The starting design is a 73-residue minibinder that lays its first helix, and the loop after it, across its target, a DUF3102 domain-containing protein from Novosphingobium.

Target sequence: MNHEQRTKISNQLDPEWAARVVRTIGQIEADFYHAANHLSERLMTEGALAIEKLVKSPWAMVENEWTPQVLCPEWKMLRGVGTGDMWLEVSEISADEEDNEHTWIAAATRAGPTQLCVELMFRRGLQDAAEQIISDEKAIAALIKQGFMRDEASMALYIPIIIPAEKLAQGFEQNDLTPVAEPFSKAMAQAIIAKPALDKLLEQVRAGAKRA

Starting binder sequence: MIREVDLEEVPFGEYMKARKVLRKNGLDAKVEKVFAYKENPSSPESYAFLVKWEGKWFLAAKIGGKYHLFELN

Backbone model:
Amino acid sequence: MNHEQRTKISNQLDPEWAARVVRTIGQIEADFYHAANHLSERLMTEGALAIEKLVKSPWAMVENEWTPQVLCPEWKMLRGVGTGDMWLEVSEISADEEDNEHTWIAAATRAGPTQLCVELMFRRGLQDAAEQIISDEKAIAALIKQGFMRDEASMALYIPIIIPAEKLAQGFEQNDLTPVAEPFSKAMAQAIIAKPALDKLLEQVRAGAKRA
Amino acid sequence: MIREVDLEEVPFGEYMKARKVLRKNGLDAKVEKVFAYKENPSSPESYAFLVKWEGKWFLAAKIGGKYHLFELN
């Protein structure tokens, strides 16, 4: 942190707020750790179960990951090893330019600049071609109509997962997250319905990568 | 000191941050090994995740509070 940044921070600090933070820093750090690790893991586990119940042959879910990854046979790698050329994954999109740490609890409840989502992923060898194709709004028009959003900074395509904060809190209070896991399966189902448009996108991406 | 740890020993949030870097780089591979280390004696433990992708080794490691991806020889 340089001198100008320190000066800006000092000029913006509210003394009462600063004193309160200092007096409660231990609880703030403990709460963040709990949210980032224990609450987020429990939420992902329940979300993964909801997605697992949704996913039927010919779709497959990768079960050895903490985050749900879903693909169909057409999206598997044509050559080599790994999960696939393209897949759907629970992830987060962030608009935080300072790259501060955020929790999946905050991402799910929209408490800050992050958004929990089902994100369309591509393997390493396809990423440059995918970014080029996705930057063309005509190429993704059908996906946008089917509920995909595009992150303008990264060119990622995603469907939001949104859980109202009070509903999530009640789920933890009642030790029953089943009702709040439904948004995971709804977003994934919406992405799966878009398969025909996603297949066409993958064809373009594969063709683009071969020419590169 | 660097020590090998089981993936289940890693806090969920750390694994998710490292996985995000791997996914953004298209490294859809299983984590082969996990290492725990301290950047300096007073630091909390940091983690590094070793993956193999298309015959190459990659390390996702926390340096200065953020995960970075390194291709290894």

All structures and binding outcomes here come from computational prediction, not from measurement.

Early in the helix, binder Phe12 rests against target Asn37, Ser40, Glu41, Met44 and Trp66, with binder Tyr15 and Met16 also leaning on Trp66. The binder's Lys17, Arg19, Lys20 and Arg23 then form salt bridges with target Glu101, Glu65, Glu92 and Glu89, respectively. Beyond the helix, binder Asp28 hydrogen-bonds to target Gln69 and Thr83. Each new design is made from the best one so far, called the parent.

The first design changes Lys24 to Asn in the helix, and Asp28 to His and Glu54 to Trp in loops. Asp28 lies against target Trp87 besides making its hydrogen bonds, while the other two only graze the target. It seems from the prediction that this variant binds less strongly than the parent. It has no reliable placement on the target, so we can only infer that a histidine ring may fit the small polar site poorly.

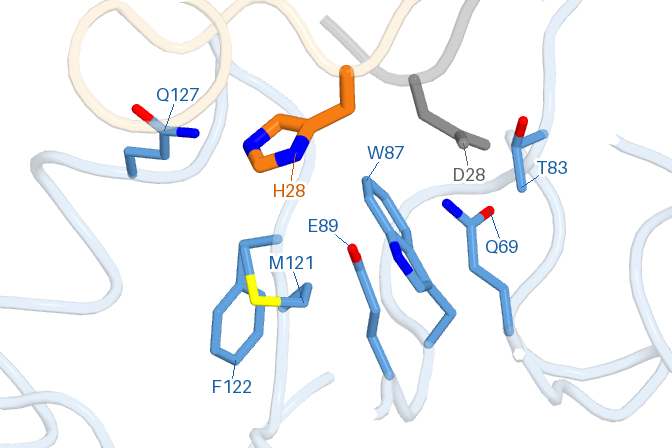
Asp28 to His near target Gln69, Thr83 and Trp87, with the old side chain gray, the new one orange and target residues blue. These views use one predicted model apiece and draw its polar contacts as dashes; only those that persist from model to model count as bonds in the text.

Next, Lys24, which brushes target Gln127, goes to Tyr alone. In terms of predicted binding, this presumably leaves the binder on par with the parent, which stays. Tyrosine also just brushes Gln127, suggesting that this side chain matters little. Elsewhere, binder Arg19 switches from target Glu65 to Glu89.

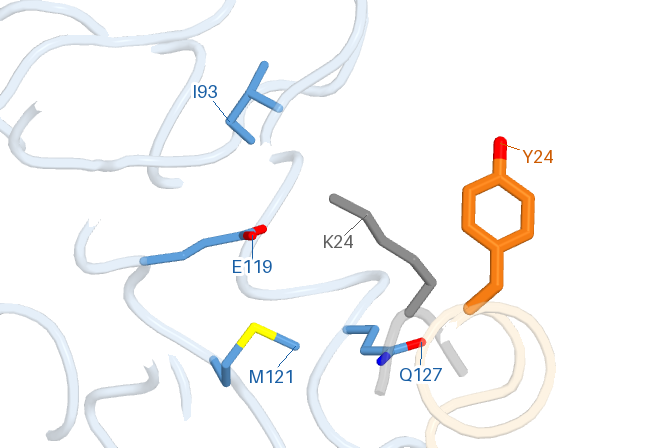
Lys24 to Tyr beside target Met121 and Gln127.

Now take Arg23 to Lys, Phe58 to Val and Gly65 to Tyr. Arg23 engages target Glu89, Ser91 and Met121, whereas Phe58 in the third strand and Gly65 in a loop skim target Arg124 and Glu101, respectively. Predicted binding after these mutations is tentatively unchanged, and they are not kept. Lys23 retains Ser91 and Met121, pairs with target Glu119 and hydrogen-bonds to the backbone of Glu92. Val58 and Tyr65 make no lasting contact. Another long, positive side chain can apparently serve in this acidic patch.

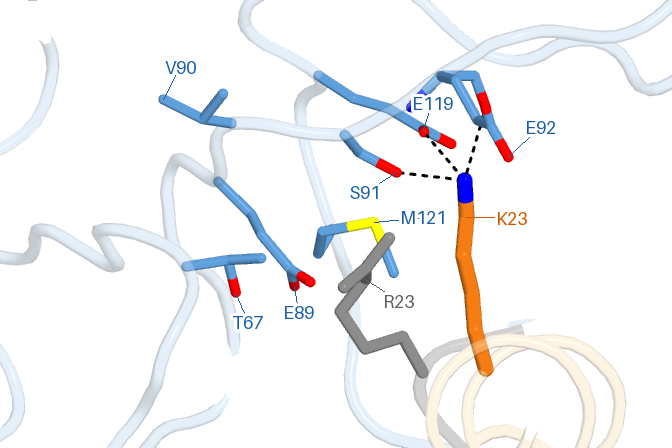
Arg23 to Lys among target Glu89, Ser91, Glu119 and Met121.

Another design combines Lys20 to Asn with Asp28 to Asn. Lys20 pairs with target Glu92, and Asp28 sits against target Gln69, Thr83 and Trp87. In the model, this variant seems to bind more strongly, and it becomes the parent. Asn20 gives up the salt bridge, Asn28 preserves the aspartate's contacts, and binder Arg19 picks up target Trp66 and Glu89. A neutral amide at position 28 may be cheaper to bury against an acidic target, although the two mutations cannot be separated.

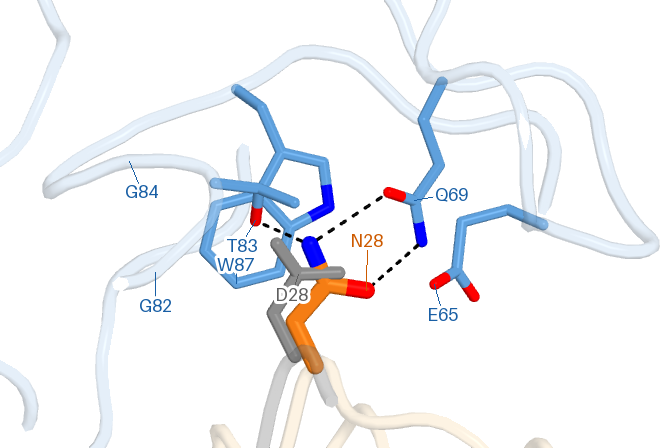
Asp28 to Asn with target Gln69, Thr83 and Trp87.

Consider Phe12 to Arg alone. In this parent, the ring lies on the target helix bearing Asn37, Ser40, Glu41 and Met44. For modelled binding, the mutation presumably makes the binder far inferior to the parent. No dependable bound arrangement emerges. A flexible, charged side chain probably cannot replace a flat, nonpolar ring against this helix.

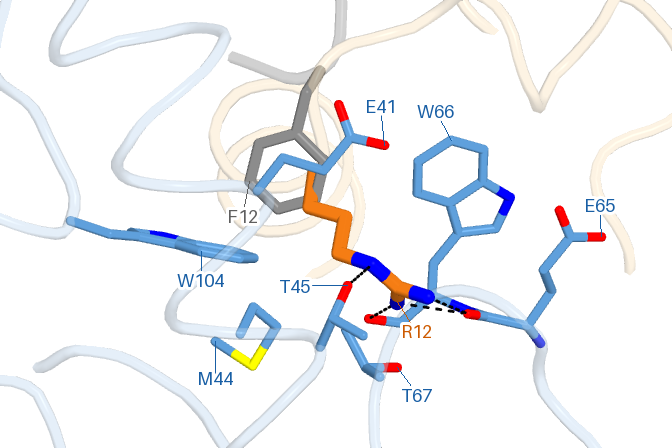
Phe12 to Arg near target Glu41, Met44, Trp66 and Trp104.

The next design changes Arg23 to His and Lys30 to Leu. Arg23 contacts target Glu89, Ser91 and Met121, while Lys30, in a loop, scarcely reaches target Asn64. Computed binding afterward is, tentatively, much reduced, and the complex is too uncertain to read. Histidine is shorter than arginine or lysine and mostly uncharged, so it plausibly fails to pair with the glutamates, though Leu30 may contribute.

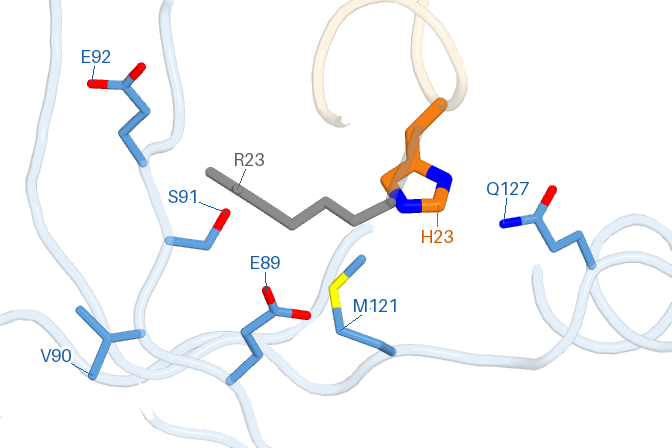
Arg23 to His, laid onto the parent's pose, with target Glu89, Ser91 and Met121.

Phe12 to Leu comes with Lys30 to Tyr, altering the ring beside target Met44 and the marginal contact with target Asn64. This variant appears, by prediction, to bind far less strongly than the parent. It settles into no clear pose. If position 12 is responsible, hydrophobicity alone is insufficient, and the ring's size and shape matter too.

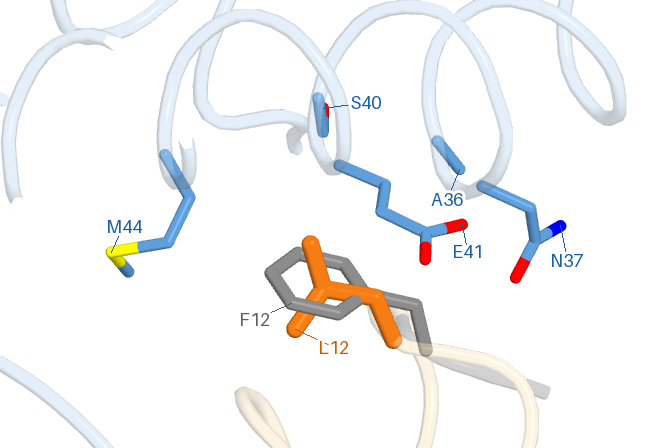
Phe12 to Leu against target Asn37, Ser40, Glu41 and Met44.

Phe12 to Asn is paired with Phe58 to Val, replacing one ring on the target helix and another at the edge of target Arg124. In terms of expected binding, the pair presumably leaves the binder far below the parent. The new contacts cannot be assigned. Since an earlier combination tolerates Val58, suspicion falls on the small, polar Asn12.

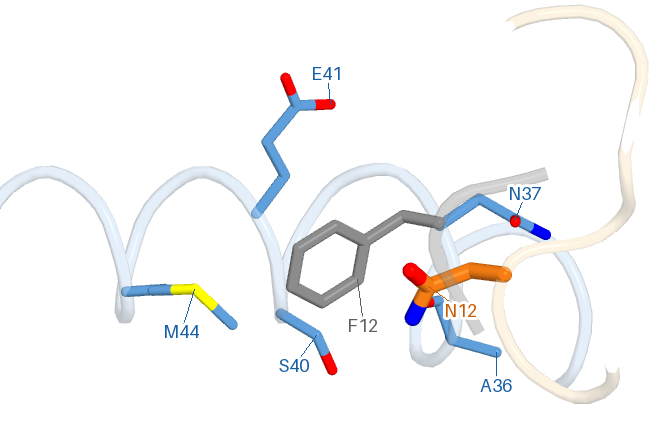
Phe12 to Asn beside target Asn37, Ser40, Glu41 and Met44.

Now Tyr15 goes to Arg, Asn20 back to Lys, and Trp53 to Tyr. Tyr15 leans on target Trp66, Asn20 grazes target Ser91 and Glu92, and Trp53, in the second strand, lies against target Arg123 and Arg124. Predicted binding is, tentatively, greatly improved, and all three mutations pass into the new parent. Arg15 forms a salt bridge with target Glu41, Lys20 has no consistent partner, and Tyr53 keeps only Arg124. Binder Phe12 also gains target Trp104, and binder Ala18 gains Trp66. The added charge pair may seat the helix better, but no single mutation can take the credit.

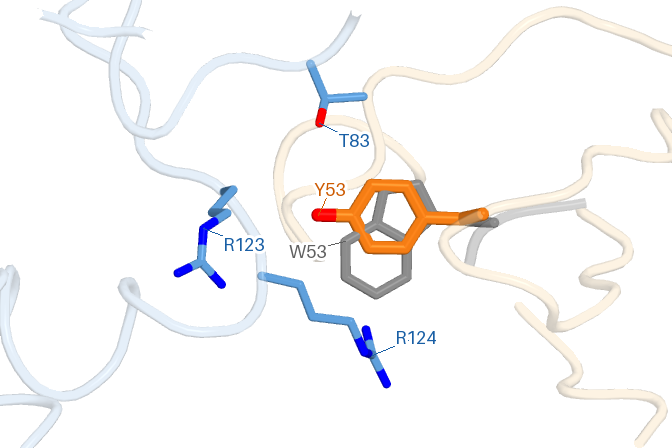
Trp53 to Tyr near target Thr83, Arg123 and Arg124.

Tyr53, resting on target Arg124, then goes to Gln alone. It seems that the Gln53 variant binds more strongly in the model, so it becomes the parent. Glutamine only brushes target Arg123 and Arg124, while binder Arg15 gains target Trp66, and binder Arg23 and Gly26 add hydrogen bonds to target Glu92 and Gln127, respectively. A salt bridge from binder Lys66 to target Asp99 is lost. The glutamine's own contacts do not explain the gain; perhaps removing the ring lets the helix settle.

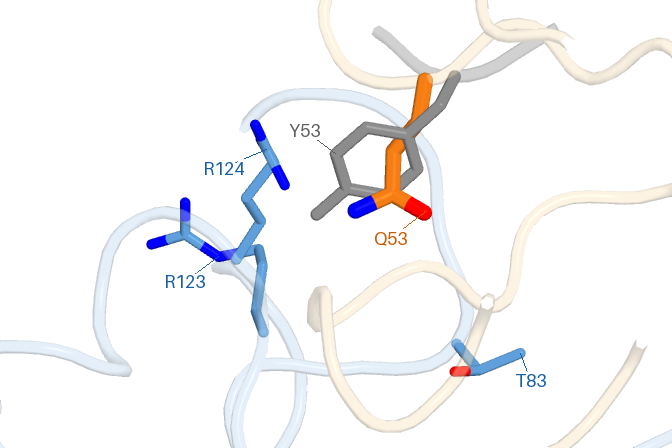
Tyr53 to Gln beside target Arg123 and Arg124.

The following design carries Phe12 to Asp, Phe58 to His and Leu69 to Val. Phe12 now touches both the target helix and Trp104, Phe58 rests on target Arg124, and Leu69, in the fourth strand, just reaches that arginine. As for predicted binding, these mutations presumably make the binder far inferior to the parent. No trustworthy pose results. Asp12 would remove the ring and put a negative charge near target Glu41, a likely cause though not an isolated one.

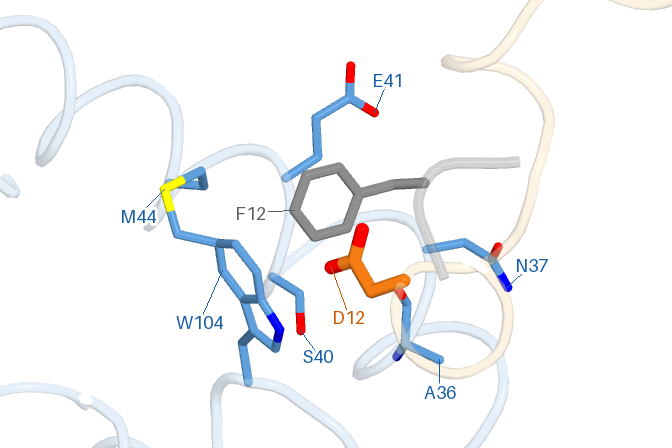
Phe12 to Asp among target Asn37, Glu41, Met44 and Trp104.

Pro11 to Gln and Glu14 to Ser alter the start of the binder helix. Both original residues lightly touch target Asn37, and Pro11 also skims target Tyr33. Modelled binding after the pair is sharply reduced, tentatively, with no well-defined complex. Such faint contacts do not explain the loss. Proline and glutamate both suit the beginning of a helix, so they may help position binder Phe12.

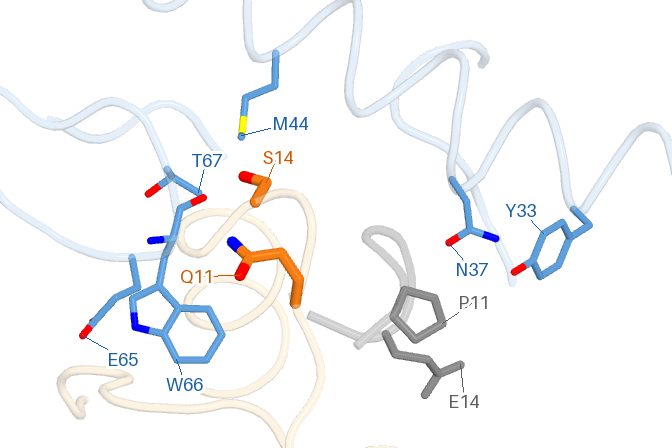
Pro11 to Gln and Glu14 to Ser, laid onto the parent's pose, with target Tyr33 and Asn37.

Next come Arg19 to Phe and Phe58 to Tyr. Arg19 lies on target Trp66 and pairs with Glu89, while Phe58 meets target Arg124. The computed variant seems to bind far less strongly than the parent. Phe19 keeps Trp66 but loses the salt bridge, and Tyr58 adds a hydrogen bond to Arg124. Binder Arg15 and Ala18 leave Trp66, and Phe12 leaves target Trp104, suggesting that a ring at position 19 unsettles the helix.

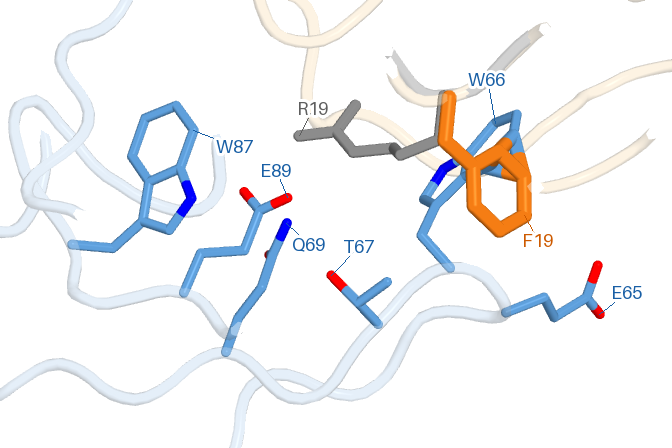
Arg19 to Phe near target Trp66 and Glu89.

Met16 to Val accompanies Arg19 to Tyr. Met16 reaches target Thr67 and Trp104, and Arg19 spans target Trp66 and Glu89. In terms of computed binding, this design is presumably inferior to the parent. Val16 hardly reaches the target, while Tyr19 lies against Trp66 and Thr67 and hydrogen-bonds to target Gln69 and Glu89. Binder Phe12, Arg15 and Ala18 again lose their tryptophan contacts. New hydrogen bonds apparently do not repay the lost charge and packing, though either mutation could be responsible.

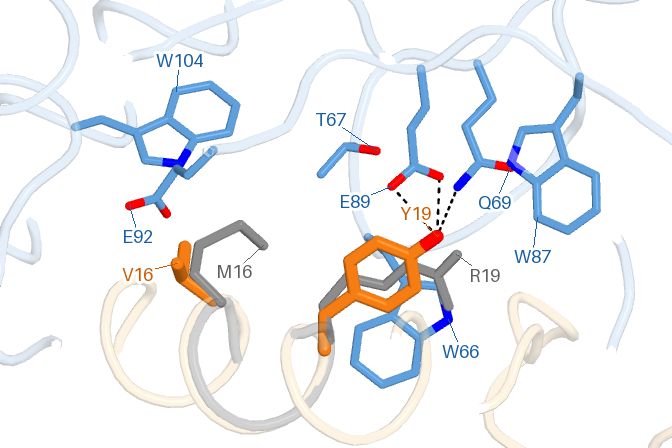
Met16 to Val and Arg19 to Tyr with target Trp66, Gln69, Glu89 and Trp104.

Take Gly13 to Tyr with Asn28 to Thr. The Gly13 backbone hydrogen-bonds to target Asn37, and Asn28 bonds to target Gln69 and Thr83. Expected binding after these mutations is tentatively reduced. Tyr13 adds packing against target Phe32 and Ala36 and bonds to Glu101, which loses its salt bridge with binder Lys17. Thr28 retains only its contact with target Trp87. The loop's missing hydrogen bonds may be the cost, though Tyr13 could share the blame.

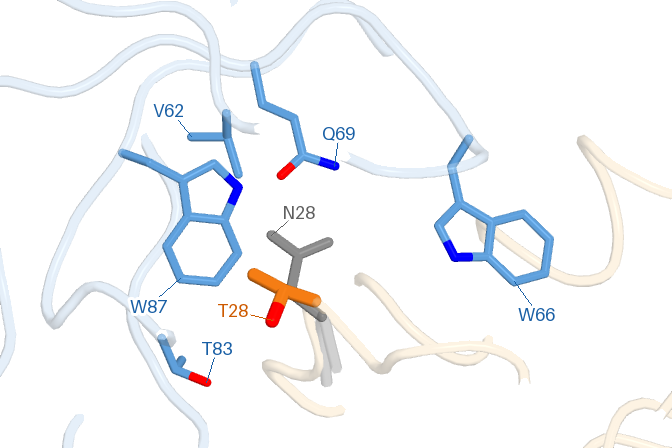
Asn28 to Thr beside target Gln69, Thr83 and Trp87.

Gly13 to His is combined with Lys17 to Gln, where the old residues engage target Asn37 and Glu101, respectively. By prediction, this variant seems to bind about as strongly as the parent, which is retained. His13 keeps the backbone bond and meets target Phe32 and Ala36, while Gln17 loses the salt bridge and only grazes target Asn100. Added packing may offset the lost charge pair, or neither may matter much.

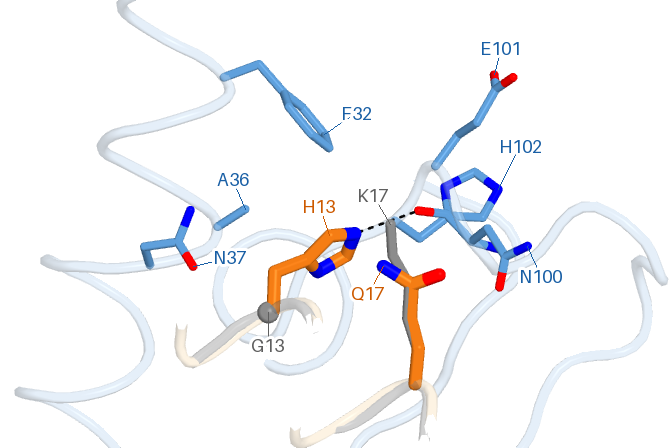
Gly13 to His and Lys17 to Gln near target Phe32, Ala36, Asn100 and Glu101.

The best design overall is the parent produced by Tyr53 to Gln. Its net mutations are Tyr15 to Arg, Asp28 to Asn and Trp53 to Gln, and it is predicted to bind far better than the start, with a confidently modelled interface.

Final binder sequence: MIREVDLEEVPFGERMKARKVLRKNGLNAKVEKVFAYKENPSSPESYAFLVKQEGKWFLAAKIGGKYHLFELN

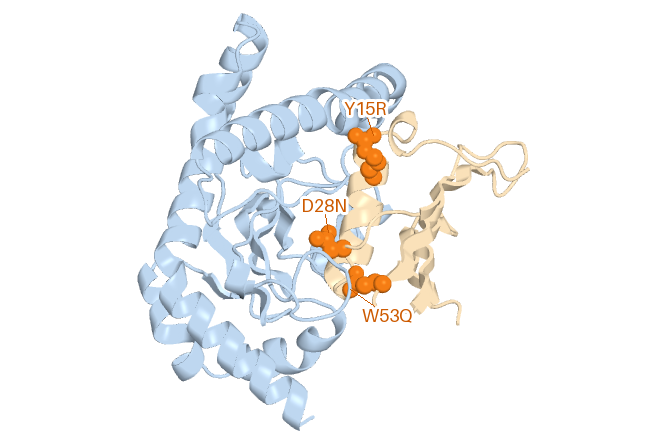
The whole final complex, with the target pale blue, the binder pale orange and side chains that differ from the start as orange spheres.

For this target, the predictions favor a binder helix that combines nonpolar packing with positive charge. Phe12 lies against target Met44 and Trp104, supported by a long Met16, while Ala18 and Leu22 meet target Trp66. Long, basic side chains at binder positions 15, 19 and 23 pair with target Glu41, Glu89 and Glu119, and lysine appears acceptable at 23. Outside the helix, the predictions favor Asn28, bonded to target Gln69 and Thr83, and glutamine over tyrosine at 53. They argue most clearly against replacing Phe12. On the less certain evidence of combined mutations, they also disfavor aromatic rings at 19, histidine at 23, histidine or threonine at 28, and changing Pro11 and Glu14 together.